# Side-chain replacements in a minibinder against a Uma2 family endonuclease

The binder covers a β-strand and an adjoining, largely hydrophobic patch on a Uma2 family endonuclease from Aphanizomenonaceae. All structures and outcomes here are computed, and none has been tested experimentally.

Target sequence: MPFYAIYEVEKSSVEVYHLVDGKYEKMPANERGHFPIPPMGVELGIQQDTEIPCLRWWTRDGEMLLTGNERADEQQRRADEQQQRADQERQQKEKLAAYLKSIGVNPDEIP

Starting binder, 66 residues: SDDGYSLHVIIRNGRPAVYLRPAGDDDDPDDPPEDPREEVSPEELQRYERPYRLLLELIPIIINPP

Predicted complex (target, then binder):
């Protein structure tokens, strides 16, 4: 089923039409404000949470599809968080080990 | 103003094509653009590169998911 979308960049507006009985009819937005495109399994919609709104592709669950650069940035952010968490755990284990060693300088092995 | 472009996405058989069309043209949804080959200069593409790229870059992944 053919679809036809018109996105006006300066207005940040989109209209989507689909072919019904030989004529393009305007498609209403769904509850997310997006326009489902069933043959592609995605939705069209405007990203509102940025300084300059832009037309994007979205999953059927309402998650925005990320470009390769965006995915790389997200993977780097997660790697940095994992490294920070590992460093924090190492520091806590080192603190505990140092404390245990300090009190083990004083062991109560046998009365 | 009316200087600039609109992005037109035409989807047939699950295959999208993205075109830039001059703003201010009469848009008739009952008669979509007949000539998708309208050329855009490199200077105009720089102005609208981000919105164009955000749509176009993901098309191969959407139609052929890994």
């Amino acid at each position: 089923m053919p679809f036809y979308a018109i996105y006006e960049v300066e207005k940040s507006s989109v209209e989507v039409y689909h072919l019904v009985d030989g004529k393009y009819e305007k498609m209403p937005a769904n509850e997310r404000g997006h326009f489902p495109i069933p043959p592609m399994g995605v939705e069209l919609g405007i990203q509102q949470d940025t300084e300059i709104p832009c037309l994007r592709w979205w999953t059927r669950d309402g998650e925005m599809l990320l470009t390769g650069n965006e995915r790389a940035d997200e993977q780097q952010r997660r790697a940095d968080e994992q490294q920070q968490r590992a460093d924090q755990e190492r520091q806590q284990k080192e603190k505990l080990a140092a404390y245990l060693k300090s009190i083990g300088v004083n062991p109560d092995e046998i009365p | 103003s009316d200087d600039g472009y609109s992005l037109h996405v035409i989807i047939r058989n699950g295959r999208p094509a993205v075109y830039l069309r001059p703003a201010g043209d009469d848009d008739d949804p009952d008669d979509p653009p007949e000539d998708p080959r309208e050329e855009v200069s490199p200077e105009e593409l720089q102005r609208y590169e981000r919105p164009y790229r955000l749509l176009l870059e993901l098309i191969p992944i959407i139609i052929n998911p890994p």

The binder's first strand pairs with target Phe3, Ala5 and Tyr7, its helix lies against target Trp57, and a long loop passes over target Tyr4. Each mutant is compared with the baseline, the best design so far, and its replacements are kept only where stated.

## R12Q/L55P/E57A

Binder Leu55 packs against target Leu55 and Trp57, with a backbone hydrogen bond to the latter. Binder Arg12 grazes target Pro2, and binder Glu57 grazes target Thr67 and Gly68. The expectation is that these replacements greatly weaken binding. No reliable pose emerges, plausibly because proline distorts the helix at a central contact.

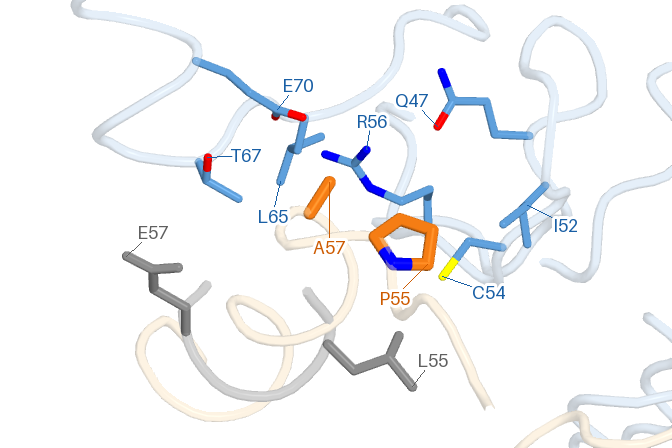
L55P and E57A overlaid on the baseline pose near target Cys54, Arg56 and Thr67, with old side chains gray, new ones orange and target residues blue. Here and below, any dashes link polar atoms that lie close in one sampled model; a bond that most other predictions lack is treated as absent in the text.

## P32I/P51I/L55M

Binder Pro32 rests on target Tyr4 and Tyr24, Pro51 on target Val9, and Leu55 on target Leu55 and Trp57. All told, the mutant is predicted to bind more weakly. Binder Met55 adds target Arg56, but Ile32 only brushes target Tyr24, and Ile51 shifts to target Tyr7 and Cys54. Losing the prolines' packing or rigidity may outweigh the gain.

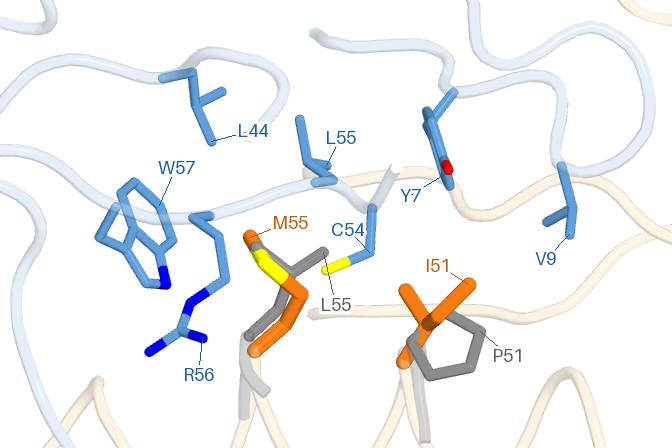
L55M and P51I with target Tyr7, Val9, Cys54, Arg56 and Trp57.

## V9K/P33R/P51K

Binder Val9 pairs with the backbone of target Ala5, while Pro33 and Pro51 touch target Tyr4 and Val9, respectively. With these replacements, the modelled complex seems far more loosely bound. Its geometry is uncertain, perhaps because long cationic side chains suit these mostly nonpolar sites poorly.

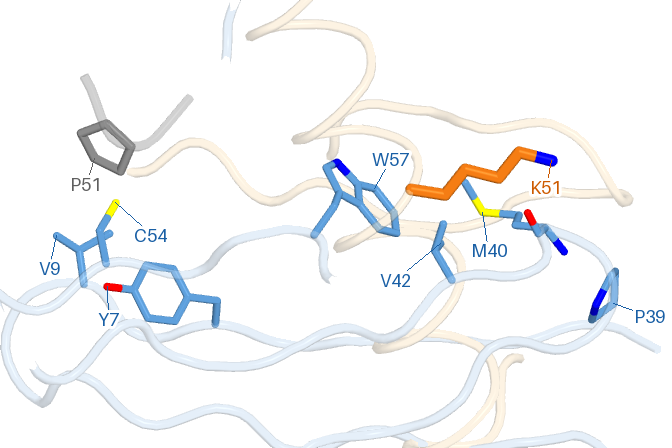
P51K overlaid on the baseline pose near target Tyr7, Val9 and Cys54.

## L7Q/I11W

Binder Leu7 pairs with and packs against target Tyr7. Binder Ile11 pairs with target Phe3 and contacts Phe3, Ile37 and Met40. In silico, L7Q/I11W should sharply lower affinity. The binder has no dependable placement; glutamine may weaken nonpolar packing, and tryptophan may crowd its site.

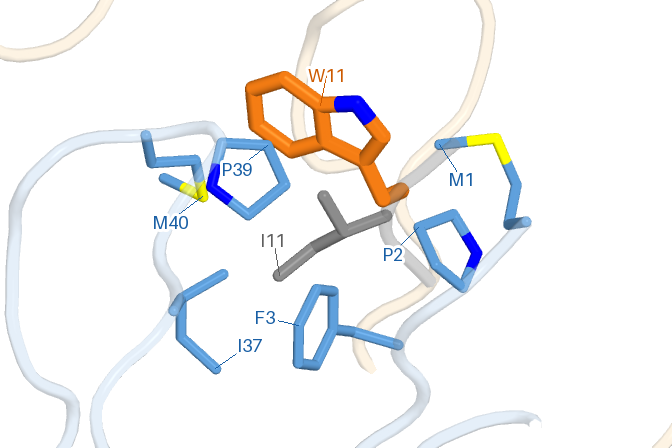
I11W with target Phe3, Ile37 and Met40.

## D28S/L55F

Binder Asp28 has no stable contact, and binder Leu55 sits on target Leu55 and Trp57. Relative to the baseline, D28S/L55F is predicted to make a better binder, and it becomes the baseline. Phe55 keeps the backbone hydrogen bond and also reaches target Leu44 and Arg56, while Ser28 grazes target Tyr4. The ring probably fills the hydrophobic patch more fully, although its contribution is not isolated.

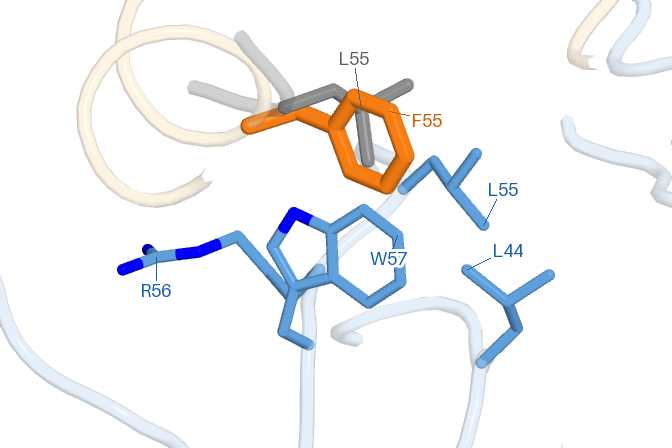
L55F with target Leu44, Leu55, Arg56 and Trp57.

## P16D/F55L/E57Q

Binder Pro16 touches target Met40, Phe55 fills the patch around target Trp57, and Glu57 meets target Thr67. Should these replacements be made, recognition is predicted to deteriorate severely. No credible complex results. Leucine served at position 55 initially, so the charge placed against target Met40 is the likelier cause.

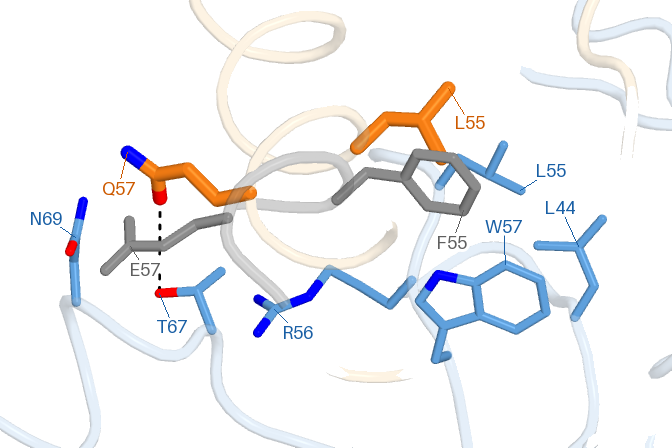
F55L and E57Q with target Leu44, Trp57 and Thr67.

## A23I/S28P/I59R

Binder Ala23 makes no lasting contact, Ser28 grazes target Tyr4, and Ile59 packs against target Trp57. The replacements are expected to weaken binding greatly. The pose is unresolved; arginine may disrupt nonpolar packing, or proline may reshape the loop.

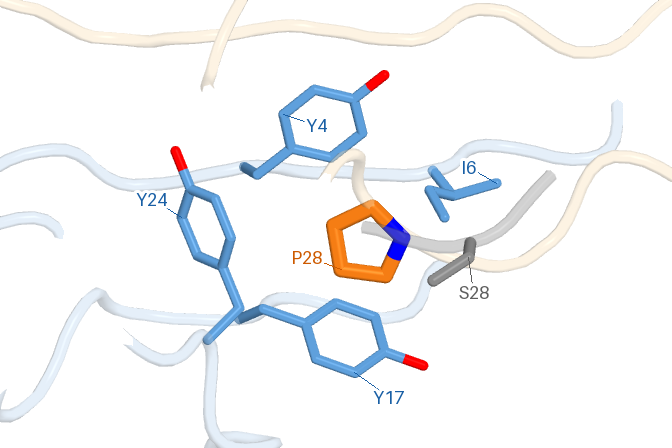
S28P with target Tyr4, Ile6, Tyr17 and Tyr24.

## P33E/F55Y/L58A

Binder Pro33 brushes target Tyr4. Binder Phe55 and Leu58 both touch target Trp57, with Leu58 extending to target Leu65, Leu66 and Thr67. Overall, the mutant is computed to bind much more weakly. It finds no trustworthy pose, possibly because tyrosine buries a hydroxyl while alanine removes neighboring contacts.

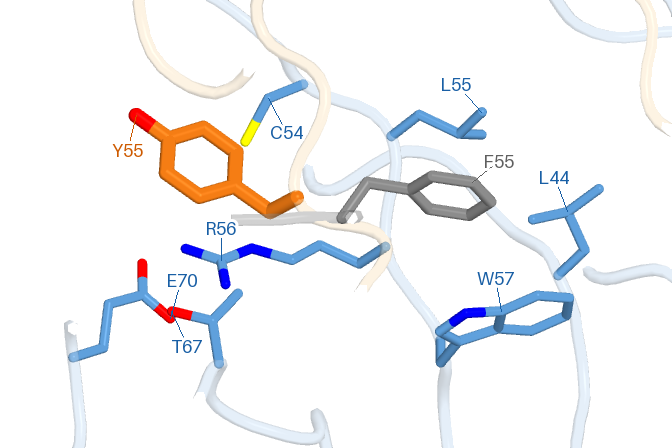
F55Y with target Leu44, Leu55, Arg56 and Trp57.

## I11P/Y52F/F55Y

Binder Ile11 pairs with target Phe3, Tyr52 touches target Tyr7 and Val9, and Phe55 reaches target Leu44 and Trp57. With these replacements, the predicted complex seems much looser. No placement is convincing. Proline lacks the amide hydrogen used in strand pairing, and Tyr55 is again a suspect.

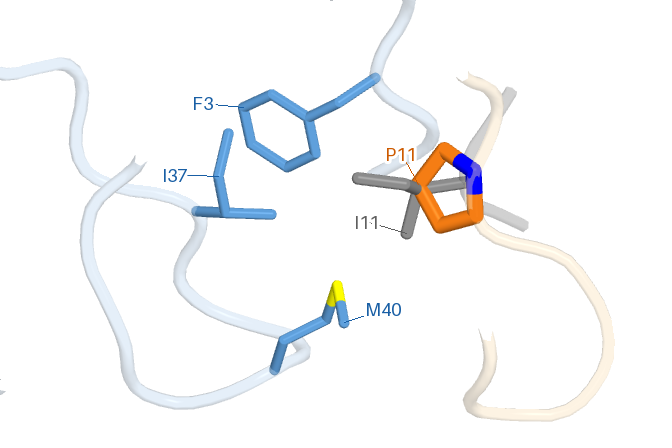
I11P with target Phe3, Ile37 and Met40.

## L7V/H8F/P16Y

Binder Leu7 lies on target Tyr7, and Pro16 on target Met40. Binder His8 hydrogen-bonds to target Tyr4 and packs against Tyr4 and Ile6. By computation, the replacements should lower affinity substantially. The arrangement is undetermined; phenylalanine cannot supply the histidine's side-chain hydrogen bonding, and tyrosine may be too bulky.

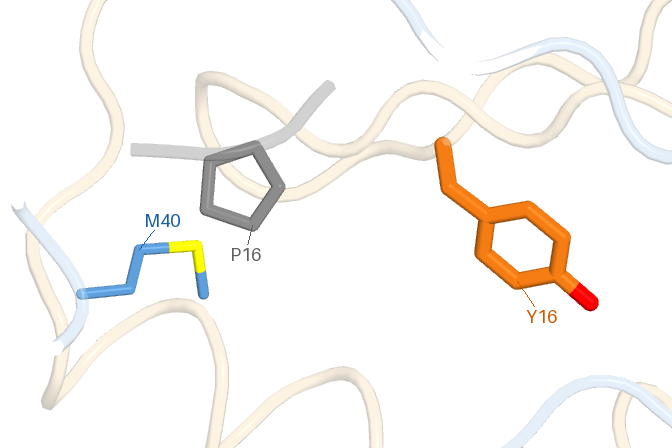
P16Y overlaid on the baseline pose beside target Met40.

## P32V/F55L/L58V

Binder Pro32 touches target Tyr4, while Phe55 and Leu58 cover the patch around target Trp57. Against the baseline, the mutant is predicted to be a roughly equivalent binder, and it is not kept. Binder Val32 retains its contact, Leu55 loses target Leu44 and Arg56, and Val58 loses target Leu66. New packing elsewhere on target Val9 and Trp57 may compensate, so Phe55 appears dispensable here.

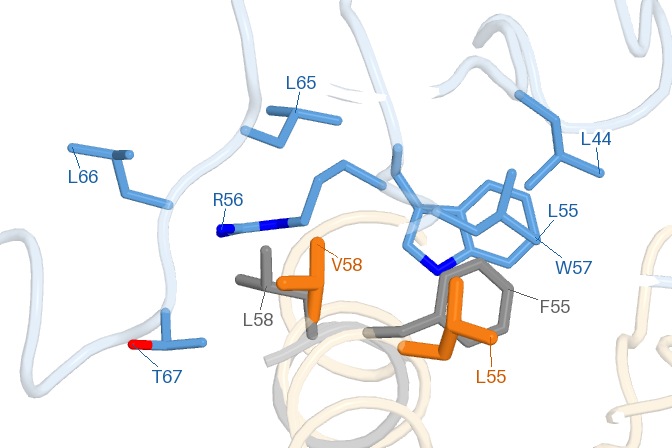
F55L and L58V with target Leu44, Trp57, Leu65 and Leu66.

## V9I/D27L/L58Q

Binder Val9 pairs with target Ala5, Asp27 grazes target Ile6, and Leu58 contacts target Trp57 and Leu65 through Thr67. If these replacements are made, modelled recognition improves, and the mutant becomes the baseline. Binder Ile9 adds packing on target Ala5, and Leu27 has no steady partner. Binder Gln58 hydrogen-bonds to target Arg56 and the backbones of Trp57 and Leu65, suggesting that the rim of the patch suits an amide.

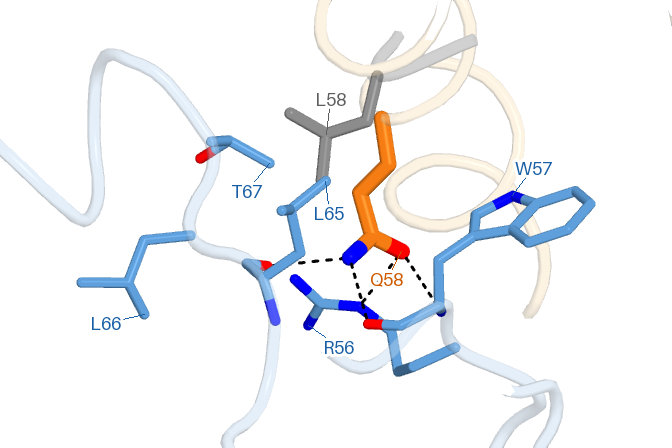
L58Q with target Arg56, Trp57 and Leu65.

## P32V/I59L

Binder Pro32 now has no stable contact, and Ile59 touches target Trp57. The expectation is that P32V/I59L weakens binding. Val32 gains target Tyr4 and Leu59 keeps target Trp57, but binder Phe55 loses its backbone hydrogen bond to that tryptophan. The helix may be seated differently.

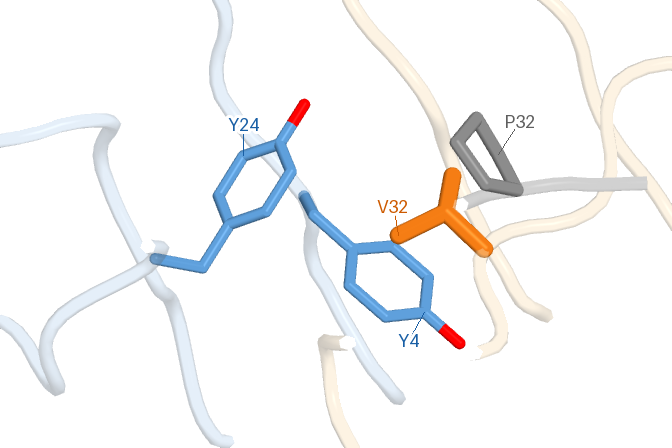
P32V with target Tyr4 and Tyr24, the baseline binder overlaid on the mutant pose.

## N13D/E34D/Y52I

Binder Asn13 and Glu34 lack persistent contacts, and Tyr52 packs against target Val9. On balance, the mutant is predicted to bind more strongly, and it becomes the baseline. Ile52 keeps that contact, and neither aspartate gains one. Binder Pro51 adds target Cys54, and binder Gly24 forms a backbone hydrogen bond to target Glu8. The benefit may be indirect, as the replaced residues' contacts do not explain it.

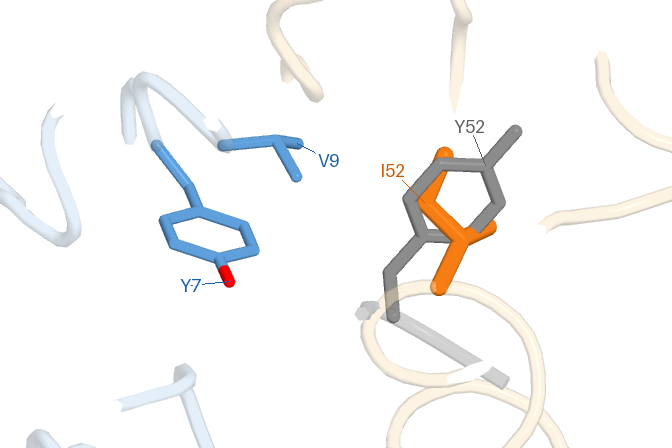
Y52I with target Tyr7 and Val9.

## I10L/P32V/I59L

Binder Ile10 rests on target Tyr4 and Ile59 on target Trp57, while Pro32 has no regular partner. With these replacements, the computed complex seems more loosely bound. Both leucines keep their contacts and Val32 grazes target Tyr4, but the hydrogen bond from binder Phe55 is lost again. Because P32V also appeared in a neutral mutant, I59L is the stronger suspect.

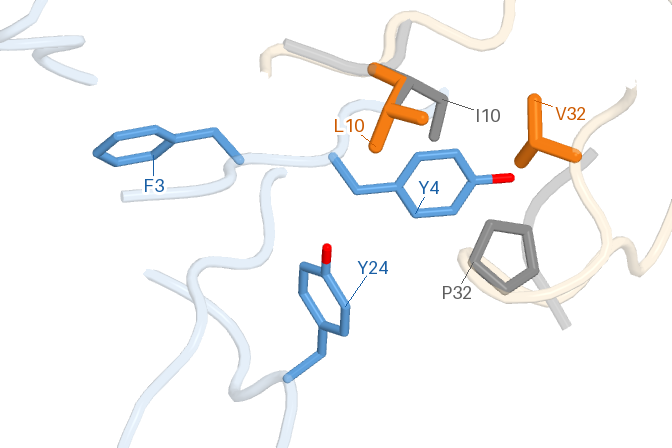
I10L and P32V with target Phe3, Tyr4 and Tyr24.

## S6T/L7I/I11L

Binder Ser6 touches target Glu8, Leu7 pairs with target Tyr7, and Ile11 contacts target Phe3, Ile37 and Met40. In silico, these replacements should lower affinity markedly. Yet strand pairing persists, Thr6 hydrogen-bonds to target Glu8, and Ile7 and Leu11 add target Val9 and Trp57, respectively. Binder Gly24 loses its hydrogen bond, but the contacts hardly account for so large a decline.

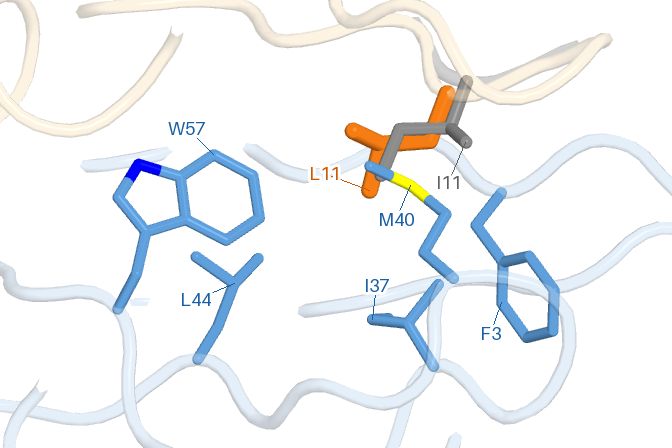
I11L with target Phe3, Ile37, Met40 and Trp57.

## G4D/Y5R/L27R

Binder Gly4 and Leu27 have no steady contacts, and Tyr5 pairs with the backbone of target Val9. Compared with the baseline, the mutant is predicted to be a better binder, and it is carried forward. Arg5 preserves the pairing, and Arg27 grazes target Tyr4 and Ile6. Asp4 packs against target Glu10 and hydrogen-bonds to its backbone, which may secure the strand's end despite the like charges.

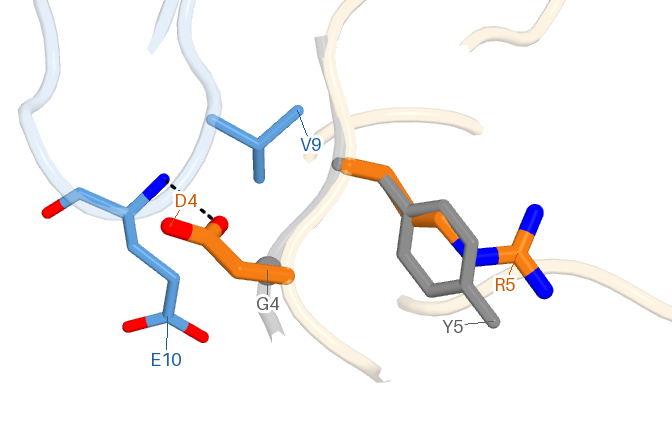
Y5R and G4D with target Val9 and Glu10.

## L7R/R27L/E57A

Binder Leu7 lies on target Tyr7, Arg27 brushes target Tyr4 and Ile6, and Glu57 touches target Thr67. Should these replacements be made, predicted recognition deteriorates severely. No reliable pose remains. Leu27 was tolerated earlier, which points toward the loss of Leu7 packing, although E57A may contribute.

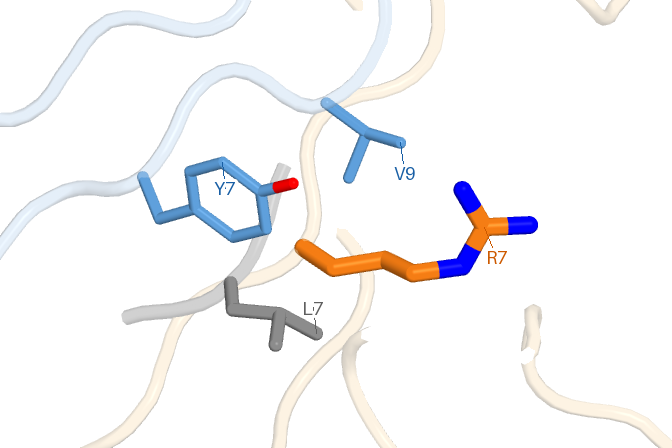
L7R overlaid on the baseline pose near target Tyr7 and Val9.

## D4N/L7H/I9M

Binder Asp4 hydrogen-bonds to the backbone of target Glu10, while Leu7 and Ile9 pair with target Tyr7 and Ala5. The replacements are expected to weaken binding greatly. His7 and Met9 keep the pairing, and Met9 reaches target Leu44 and Trp57, but Asn4 loses contact. The binder's loop also loses contacts with target Tyr4, Glu8 and Tyr17, suggesting that changes in the strand disturb it.

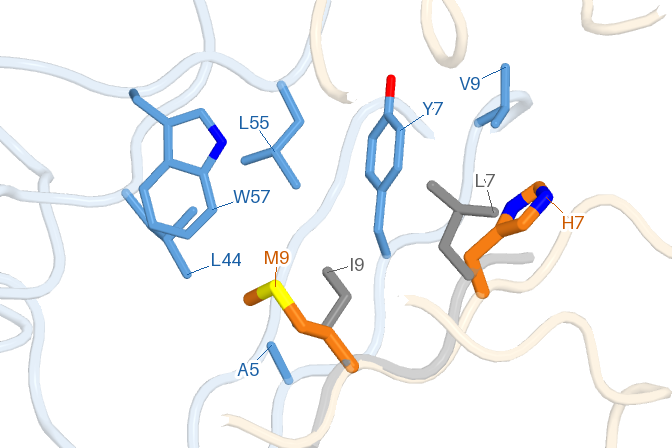
I9M and L7H with target Ala5, Tyr7, Leu44 and Trp57.

## Final design and interface preferences

The best design is the baseline established by G4D/Y5R/L27R, which is predicted to bind far better than the start and has a well-defined modelled interface. It carries G4D/Y5R/V9I/N13D/D27R/D28S/E34D/Y52I/L55F/L58Q.

Final sequence: SDDDRSLHIIIRDGRPAVYLRPAGDDRSPDDPPDDPREEVSPEELQRYERPIRLFLEQIPIIINPP

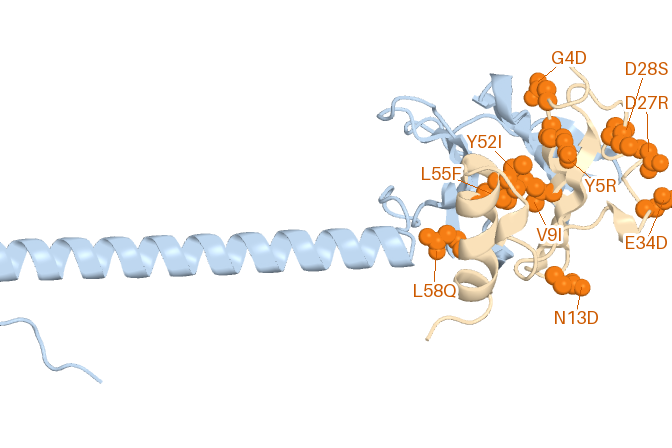
The final complex, with the target pale blue, the binder pale orange and side chains that differ from the start as orange spheres.

The predictions favor a binder strand that pairs with target Phe3, Ala5, Tyr7 and Val9. It carries aliphatic Leu7, Ile9 and Ile11, with His8 hydrogen-bonding to target Tyr4 and Asp4 to the backbone of target Glu10. On the helix, they favor nonpolar Phe55, Ile59 and Ile62 around target Trp57, Pro51 and Ile52 against target Val9, and polar Gln58 beside the target's Leu65 loop. Since replacements were always combined, these individual preferences are inferences.

The predictions disfavor altering binder Leu7 or Ile11, even conservatively, and replacing binder Pro16 beside target Met40. They also argue against proline within the paired strand or at position 55, tyrosine at 55, leucine at 59, and charges at nonpolar contacts such as binder positions 9, 51 and 59.